# Editing an antibody Fv against a hemerythrin-like protein

A helical surface crowded with carboxylates poses an awkward problem: a binder must cover the nonpolar patches without stripping water from charged groups that it cannot pair. The target here, a hemerythrin-like domain-containing protein from a Chloroflexota bacterium, presented such a surface. All structures and binding outcomes below were predictions, with no experimental measurements behind them.

Target sequence: MRCEKTPTHKPLTELTIISILLVEHRTLRELMEAMSQWLIAGISTQAKRERAAVLSVALDAHARREEEELFKSLRARSVTARHLVEMMELVHDEVRDLFDEVQTDADPTSKLWTVLEMTEAHFVREEQEVFPLAEQLLAREELARQEISIAEKGAQA

Starting Fv: VH: QVQLVQSGAEVKKPGASVKVSCRASGYTFTHHAIHWVRQAPGQGLEWMGWSAPFRGVTNYTQKFQGRVTLTTDTSINTAYMELSRLRPDDTAVYYCARLLEPFLSRGFLDPWGQGTLVTVSS VL: QSVLTQPPSASGSPGQSVTISCTGTSNDIEKRDLVSWYQHHPGKAPKLMIYEVSKRASGVPDRFSGSKSGNTASLTVSGLQAEDEADYYCNSLTSNMQLVFGGGTKLTVL

A model of the two together, with the target as the first chain:
């Protein structure tokens, strides 16, 4: 097993926007699992709305980071990238709309289950298609956070 | 070449169960939910429910809750609808249909399977 | 409990236009753009014609168009041809994330 290149220049685990988004996916999946358990337990409609509002804020902050820090750059790199980003943004907007509706629904249970499924499917597609495409098309300097700044300061010194 | 191919016609007695299969091809099966719709003789289309692949989320109309089970087997790209405690008025053509938009839940259905006639008679 | 009401029948001569209405008992049609229309020839699978109120599905001719006003969606078939004779169903998504079909309209081409 000696045919692989060693990662001698920058480890894949260095701080990048993609590594940040992957950590956020993990944290958000934990919140989504908590919501699933609350729905199974049969919490009140008011509790569903309140906990949905918390999840919505967390998901929206994550979606805005993706849009501002990754999608904006990625969409400019090819027609394929632009199309993929537009599809991802449609899901972000639908999820926002569904969370808004939850606040006035008489029974938001089915809608909350749907949002959880949509969000999981969306995270899987980002991890399998969007993030790899971004790593292929964007320069390491465009993806890097903090670790490149430290290295750049050292080289300029 | 997106296709949904359903299992063949079934004849059942009242009280039995039926399990209709829907084999998908030409797309990434896990990216789209599968819906089930039936049409009884002389009647319109009646939505039954849907299933989605990632969290096992299902949704059924109240009419079918307790009698319908919607499942998927992602290893063979196949969805199943099982209806139990059959009655003569369950006689219908049963369709599977794919949610058009990947990862969305807006309910536009394309394509549809060819339909499976289930006849329930004594 | 959501219901979508369509006229049971509609007719027109070849070359004419026919509009089929779909009115909901809830405000689902008005509040979101989630109406779709299906053509169903007996013995065949239903076919998606219009989605998202007014978007034509792939391969659907321009003579099929959709719109809405308030809580009523409309399918218009212009330039009627013999093959347009079929049953037409509207559909909408409810707040419980369930689909509801209208009762269907049998379109006859005279």
């Amino acid at each position: 097993m000696r045919c692989e290149k060693t990662p001698t220049h920058k480890p894949l685990t260095e701080l990048t926007i993609i590594s940040i988004l992957l950590v956020e996916h993990r944290t958000l999946r934990e919140l989504m699992e908590a919501m699933s358990q609350w729905l199974i337990a049969g919490i009140s409609t008011q509790a569903k709305r309140e906990r949905a509002a918390v999840l919505s804020v967390a998901l929206d902050a994550h979606a805005r980071r993706e849009e501002e820090e990754l999608f904006k750059s990625l969409r400019a790199r090819s027609v394929t990238a632009r199309h993929l980003v537009e599809m991802m943004e449609l899901v972000h907007d639908e999820v926002r709309d569904l969370f808004d509706e939850v606040q006035t629904d008489a029974d938001p249970t089915s809608k909350l289950w749907t949002v959880l499924e949509m969000t999981e499917a969306h995270f899987v597609r980002e991890e399998q298609e969007v993030f790899p495409l971004a790593e292929q098309l964007l320069a390491r300097e465009e993806l890097a956070r903090q670790e490149i700044s430290i290295a750049e300061k050292g080289a300029q010194a | 070449q997106v296709q949904l191919v359903q299992s063949g016609a079934e004849v059942k007695k009242p009280g039995a169960s039926v399990k209709v299969s829907c084999r998908a091809s030409g797309y990434t099966f896990t990216h789209h939910a599968i819906h089930w719709v039936r049409q009884a003789p002389g009647q319109g289309l009646e939505w039954m429910g849907w299933s989605a692949p990632f969290r096992g989320v299902t949704n059924y109309t109240q009419k079918f809750q307790g009698r319908v089970t919607l499942t998927t087997d992602t290893s063979i790209n196949t969805a199943y609808m099982e209806l139990s405690r059959l009655r003569p008025d369950d006689t219908a053509v049963y369709y599977c249909a794919r949610l058009l938009e990947p990862f969305l839940s807006r309910g536009f259905l394309d394509p549809w399977g060819q339909g499976t006639l289930v006849t329930v008679s004594s | 409990q959501s219901v979508l009401t369509q006229p049971p029948s509609a007719s027109g001569s070849p070359g004419q236009s026919v509009t089929i209405s779909c009115t909901g008992t809830s405000n689902d049609i008005e509040k979101r753009d989630l109406v779709s229309w299906y053509q169903h020839h007996p013995g065949k699978a239903p076919k998606l014609m219009i989605y998202e109120v007014s978007k034509r599905a792939s391969g659907v001719p321009d003579r099929f168009s959709g719109s809405k006003s308030g809580n009523t969606a409309s399918l218009t078939v212009s330039g009627l041809q013999a093959e347009d004779e079929a049953d037409y169903y509207c559909n909408s998504l409810t707040s419980n994330m369930q689909l509801v079909f209208g009762g269907g309209t049998k379109l006859t081409v005279l």

Binder residues carry the prefix HC (heavy chain) or LC (light chain), and all others belong to the target. Numbering is sequential along each chain. The parent sequence means the best design at the time of each trial.

In the starting model, CDR-H2 lay around target Glu117, CDR-H3 covered a patch that included Val91, Met118 and Ala121, and the light chain reached Glu101 and Lys111.

## 1. HC Phe54→Met

HC Phe54→Met was predicted to underperform the parent sequence by a wide margin. The CDR-H2 phenylalanine had rested against Glu117, Glu120, Ala121 and Val124, with a backbone hydrogen bond to Glu117. The variant could not be placed reliably on the target, and the old contacts did not explain why another nonpolar residue fared so poorly.

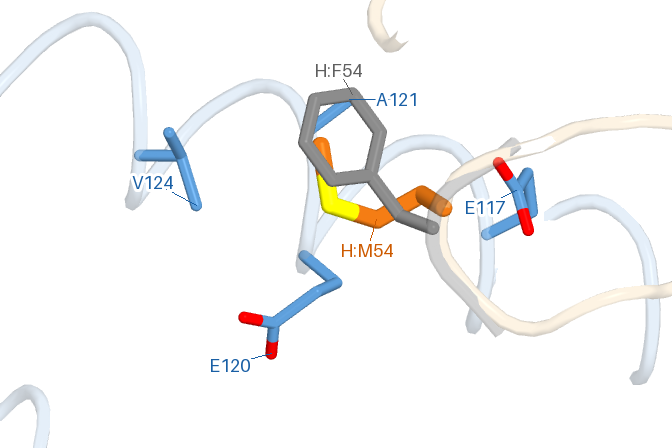
HC Phe54→Met near Glu117, Glu120, Ala121 and Val124, with the old side chain gray, the new one orange and target residues blue. Here and below, any dashes link polar atoms that lie close in one sampled model; only those that persist from model to model count as bonds in the text.

## 2. HC Trp50→Asn

With HC Trp50→Asn introduced, the predicted verdict for binding was improvement. The tryptophan had only grazed Thr114, and asparagine made no consistent target contact. Elsewhere, HC Arg55 gained packing against Glu117 but lost its salt bridge to Glu120, LC Met97 reached Ser110, and HC Ser105 left Met118. Removing the bulky ring may have let neighbouring loops settle differently. The edit was carried forward.

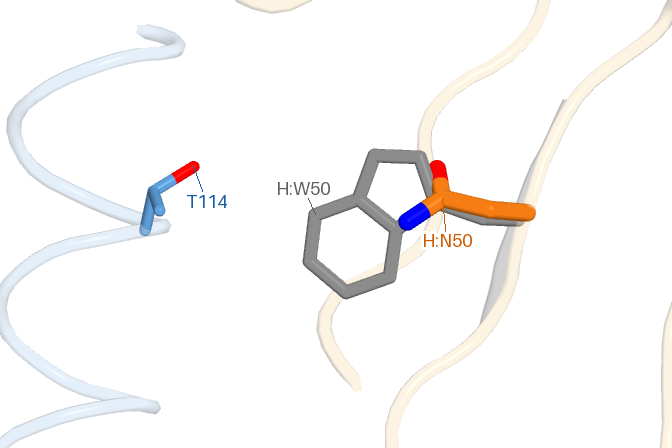
HC Trp50→Asn beside target Thr114.

## 3. HC Arg55→Thr

For binding to the target, HC Arg55→Thr was predicted to be very harmful. This CDR-H2 arginine had formed a salt bridge with Glu33, a hydrogen bond to Ser36 and a backbone hydrogen bond to Glu117, while lying along Leu116, Glu117 and Glu120. No dependable complex emerged with threonine, which probably lacked both the reach and the charge required.

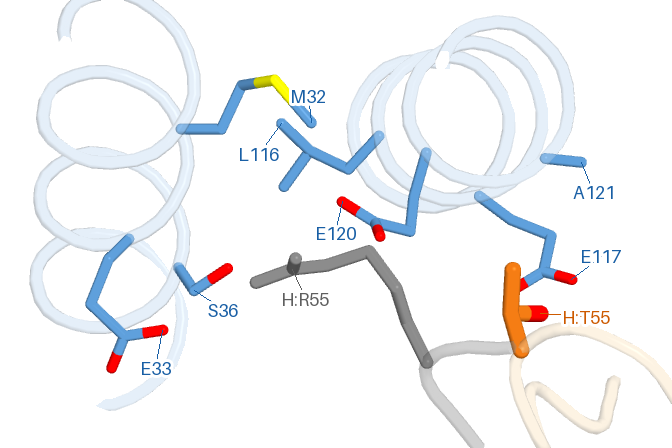
HC Arg55→Thr overlaid on the parent pose, near target Glu33, Ser36, Glu117 and Glu120.

## 4. HC Val57→Ile + LC Arg32→Ser

The computed effect of HC Val57→Ile + LC Arg32→Ser on binding was strongly negative. The CDR-H2 valine had sat against Trp113 and Glu117, and the CDR-L1 arginine had formed salt bridges with Glu94, Asp97 and Glu101. The Fv moved to another pose, where HC Ile57 brushed Glu101 and LC Ser32 hydrogen-bonded to Glu86. Lost charge pairing was a plausible cause, although the two edits were not separated.

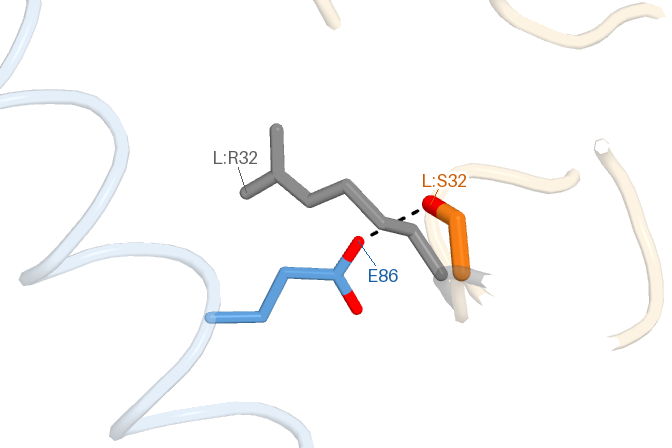
LC Arg32→Ser near target Glu86, with the parent superposed on the variant.

## 5. LC Arg32→Lys

On this prediction, LC Arg32→Lys made binding much weaker. The pose changed, and the salt bridges to the acidic cluster gave way to a glancing contact with Glu86. Positive charge alone therefore appeared insufficient. Arginine's flat guanidinium group can hydrogen-bond to several carboxylates in a geometry that lysine may not reproduce.

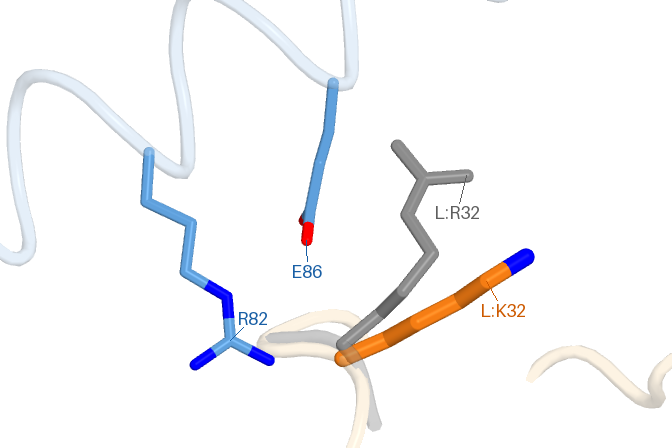
LC Arg32→Lys near target Arg82 and Glu86, with the parent superposed on the variant.

## 6. HC Val57→Tyr + LC Asn96→Asp

For the HC Val57→Tyr + LC Asn96→Asp variant, the predicted strength of binding shrank sharply, and no trustworthy pose was found. Tyrosine may have crowded the valine's place against Trp113 and Glu117. Alternatively, since LC Asn96 in CDR-L3 had lightly touched Asp107 and Ser110, the new carboxylate may have been repelled by Asp107.

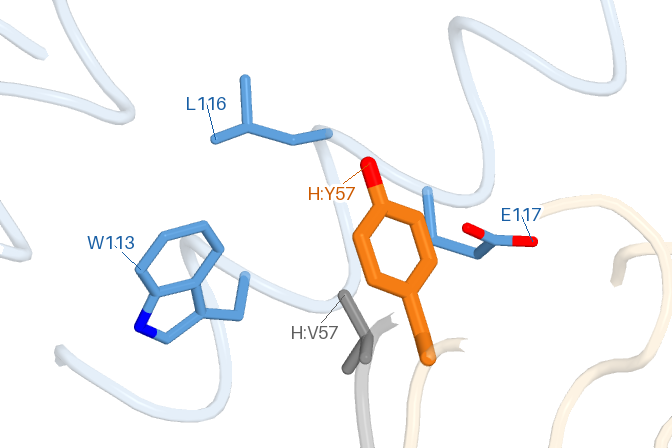
HC Val57→Tyr overlaid on the parent pose, near target Trp113, Leu116 and Glu117.

## 7. HC Pro53→Leu + HC Val57→Thr

HC Pro53→Leu + HC Val57→Thr was predicted to fall far short of the parent sequence. The proline had made only marginal contact with Glu117 but may have held CDR-H2 in shape, while threonine introduced a hydroxyl where valine had met Trp113 and Glu117. Either change could have accounted for the lack of a reliable pose.

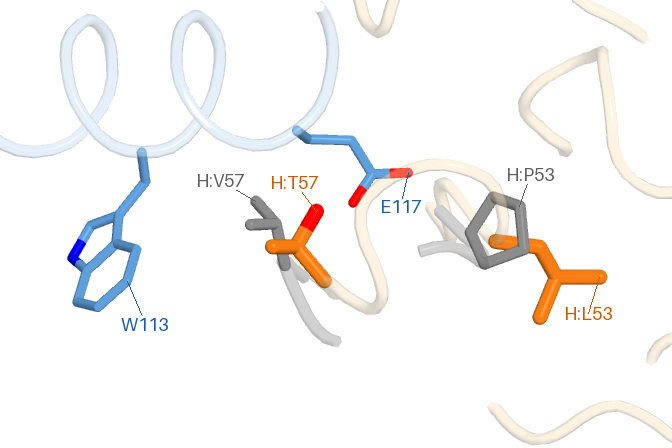
HC Pro53→Leu + HC Val57→Thr overlaid on the parent pose, near target Trp113 and Glu117.

## 8. HC Phe54→Asn + LC Lys31→His

When HC Phe54→Asn + LC Lys31→His was introduced, the computed verdict for binding was severe impairment. The phenylalanine had covered Glu117, Ala121 and Val124, and the CDR-L1 lysine had leaned on Glu101. The variant's placement was uncertain, perhaps owing to lost nonpolar surface, reduced positive charge, or both.

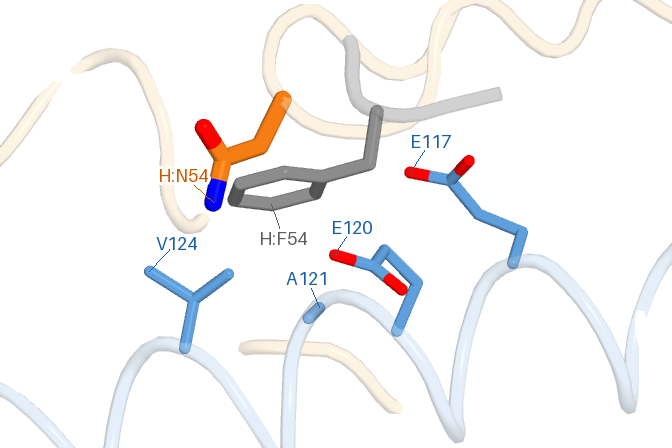
HC Phe54→Asn overlaid on the parent pose, near target Glu117, Glu120, Ala121 and Val124.

## 9. HC Leu104→Asp

For modelled binding, HC Leu104→Asp was highly damaging. The CDR-H3 leucine had nestled against Val91 and Glu94, and its replacement gave no credible complex. Aspartate would probably have paid twice at this position, shedding water beside a nonpolar residue and facing another negative charge.

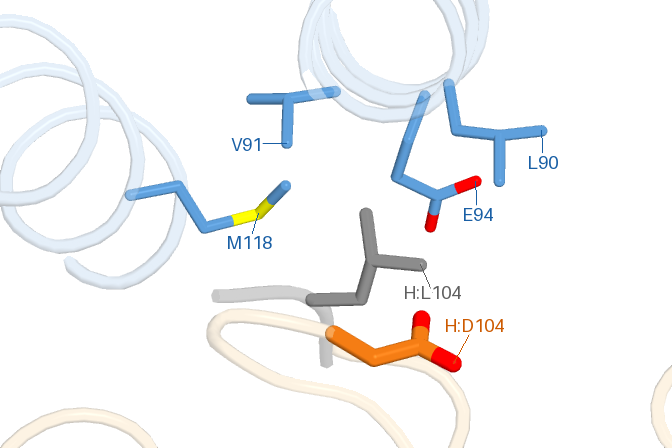
HC Leu104→Asp overlaid on the parent pose, near target Leu90, Val91, Glu94 and Met118.

## 10. LC Lys31→Asn + LC Arg32→Ser

The predicted effect of LC Lys31→Asn + LC Arg32→Ser on binding was heavily negative. Both original residues had contacted Glu101, and the arginine had also paired with Glu94 and Asp97. With two positive charges removed, the Fv had no well-defined position, consistent with CDR-L1 serving as an electrostatic anchor.

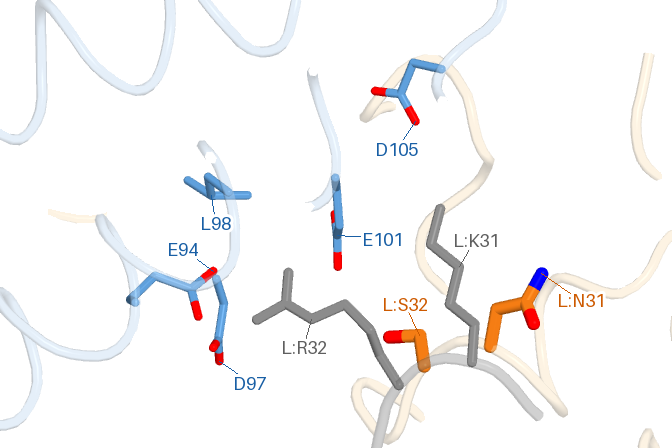
LC Lys31→Asn + LC Arg32→Ser overlaid on the parent pose, near target Glu94, Asp97, Glu101 and Asp105.

## 11. HC Phe103→Ile + LC Arg32→Gln

As modelled, HC Phe103→Ile + LC Arg32→Gln made binding far weaker, leaving no secure pose. The CDR-H3 phenylalanine had lain against Ala121 and Arg125. Neutral glutamine could not replace the salt bridges of LC Arg32, and trial 5 made that edit the likelier cause, but this pair could not reveal the isoleucine's own effect.

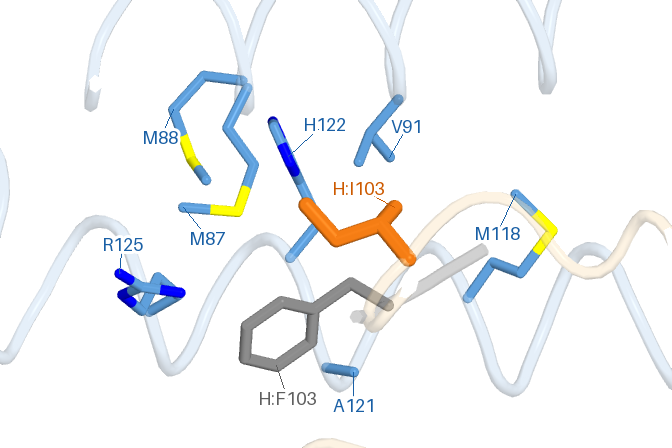
HC Phe103→Ile overlaid on the parent pose, near target Val91, Met118, Ala121, His122 and Arg125.

## 12. LC Asn96→Trp

For the LC Asn96→Trp variant, expected binding strength dropped steeply. The asparagine had only skimmed Asp107 and Ser110, yet the Fv adopted a different pose, in which tryptophan had no lasting target contact. Such slight original contacts did not explain so large a loss.

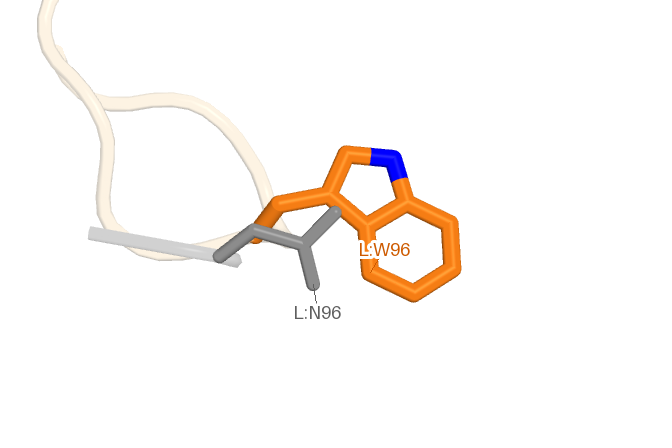
LC Asn96→Trp with the parent superposed on the variant and no target residue near enough to draw.

## 13. HC Arg55→Phe

HC Arg55→Phe stood far below the parent sequence in predicted binding, and no convincing complex was obtained. Phenylalanine offered bulk but could supply neither the salt bridge to Glu33 nor the hydrogen bond to Ser36. Together with trial 3, this suggested that the position depended on arginine's charged tip.

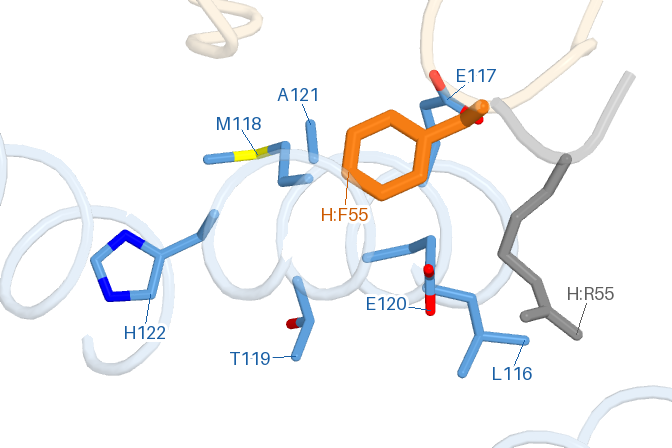
HC Arg55→Phe overlaid on the parent pose, near target Leu116, Glu117, Glu120 and Ala121.

## 14. HC Phe54→Leu + HC Phe103→Ile

With HC Phe54→Leu + HC Phe103→Ile introduced, predicted binding improved. HC Leu54 kept the backbone hydrogen bond to Glu117 and the contact with Ala121, but gave up packing against Glu117 and Val124. HC Ile103 retained Ala121 and Arg125 and added Val91, Met118 and His122, while HC Ser105 regained Met118.

The branched isoleucine may have fitted between the target helices better than a flat ring, although neither edit was tested alone. Its presence here also pointed to LC Arg32→Gln as the probable liability in trial 11. Both heavy-chain edits were carried forward.

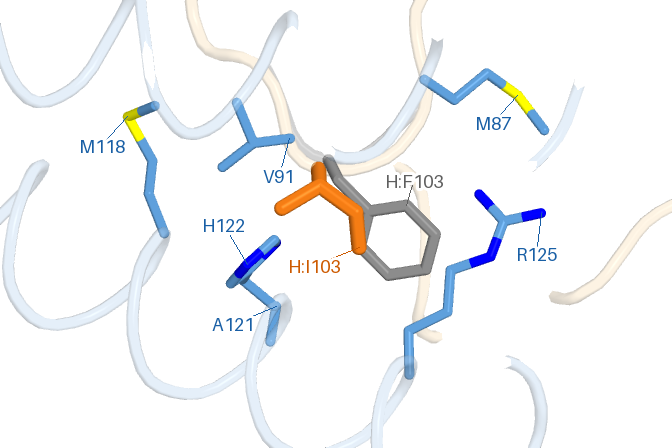
HC Phe103→Ile among target Met87, Val91, Met118, Ala121, His122 and Arg125.

## 15. LC Arg32→Tyr

For binding to the target, LC Arg32→Tyr was computed to be severely harmful. In the new parent sequence, the arginine had bridged Glu94 and Glu101. The variant could not be positioned with confidence, presumably because a neutral phenol was a poor substitute for a cation between two carboxylates.

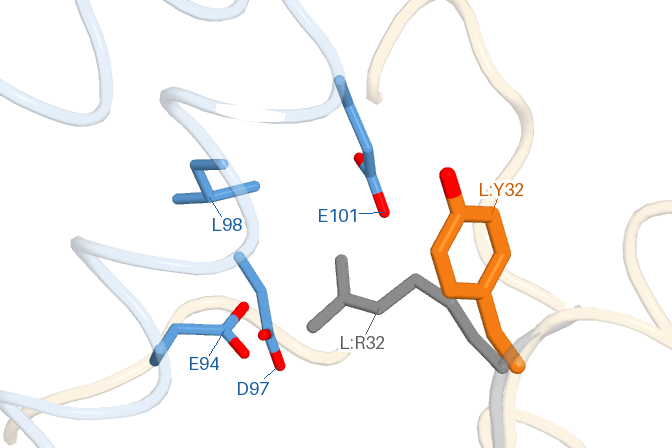
LC Arg32→Tyr overlaid on the parent pose, near target Glu94, Asp97, Leu98 and Glu101.

## 16. HC Leu54→Arg

The modelled effect of HC Leu54→Arg on binding was strongly negative, and no reliable pose remained. The leucine had rested on Ala121, with a backbone hydrogen bond to Glu117. Despite the nearby glutamates, a long, charged side chain apparently did not suit this small nonpolar spot.

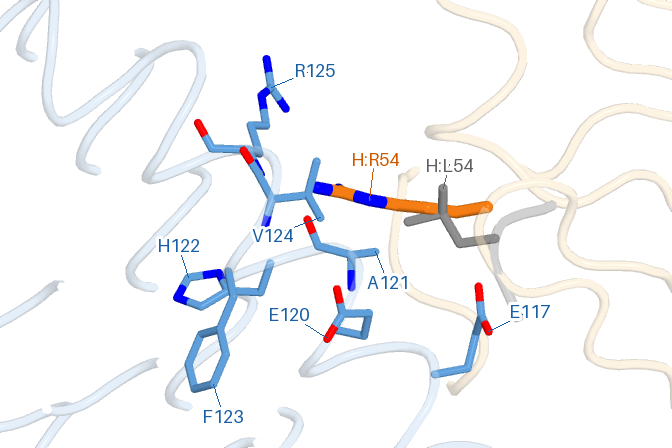
HC Leu54→Arg overlaid on the parent pose, near target Glu117, Glu120, Ala121, Val124 and Arg125.

## The final design and what the target favored

The best design, predicted to bind better than the starting Fv, carried HC Trp50→Asn + HC Phe54→Leu + HC Phe103→Ile.

Final Fv: VH: QVQLVQSGAEVKKPGASVKVSCRASGYTFTHHAIHWVRQAPGQGLEWMGNSAPLRGVTNYTQKFQGRVTLTTDTSINTAYMELSRLRPDDTAVYYCARLLEPILSRGFLDPWGQGTLVTVSS VL: QSVLTQPPSASGSPGQSVTISCTGTSNDIEKRDLVSWYQHHPGKAPKLMIYEVSKRASGVPDRFSGSKSGNTASLTVSGLQAEDEADYYCNSLTSNMQLVFGGGTKLTVL

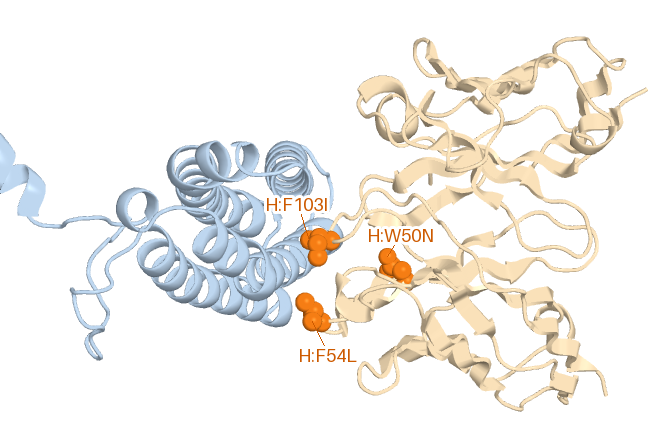
The final complex, with the target pale blue, the binder pale orange and side chains that differ from the start as orange spheres.

The predictions favored two arginine anchors flanking a nonpolar centre: HC Arg55 paired with Glu33, and LC Arg32 with Glu94 and Glu101. Between them, branched aliphatic residues suited HC positions 54, 103 and 104, which together covered Leu90, Val91, Met118 and Ala121. HC Val57 against Trp113, and LC Ser95 and LC Met97 around Lys111, extended the interface, while asparagine was preferred to tryptophan at HC position 50.

The predictions disfavored replacing either arginine, even with lysine at LC position 32. They also argued against methionine or arginine at HC position 54, aspartate at HC position 104 and tryptophan at LC position 96. Every variant that altered HC Val57 or LC Lys31 fared poorly, but each carried a second edit, so the case for keeping those residues was less certain.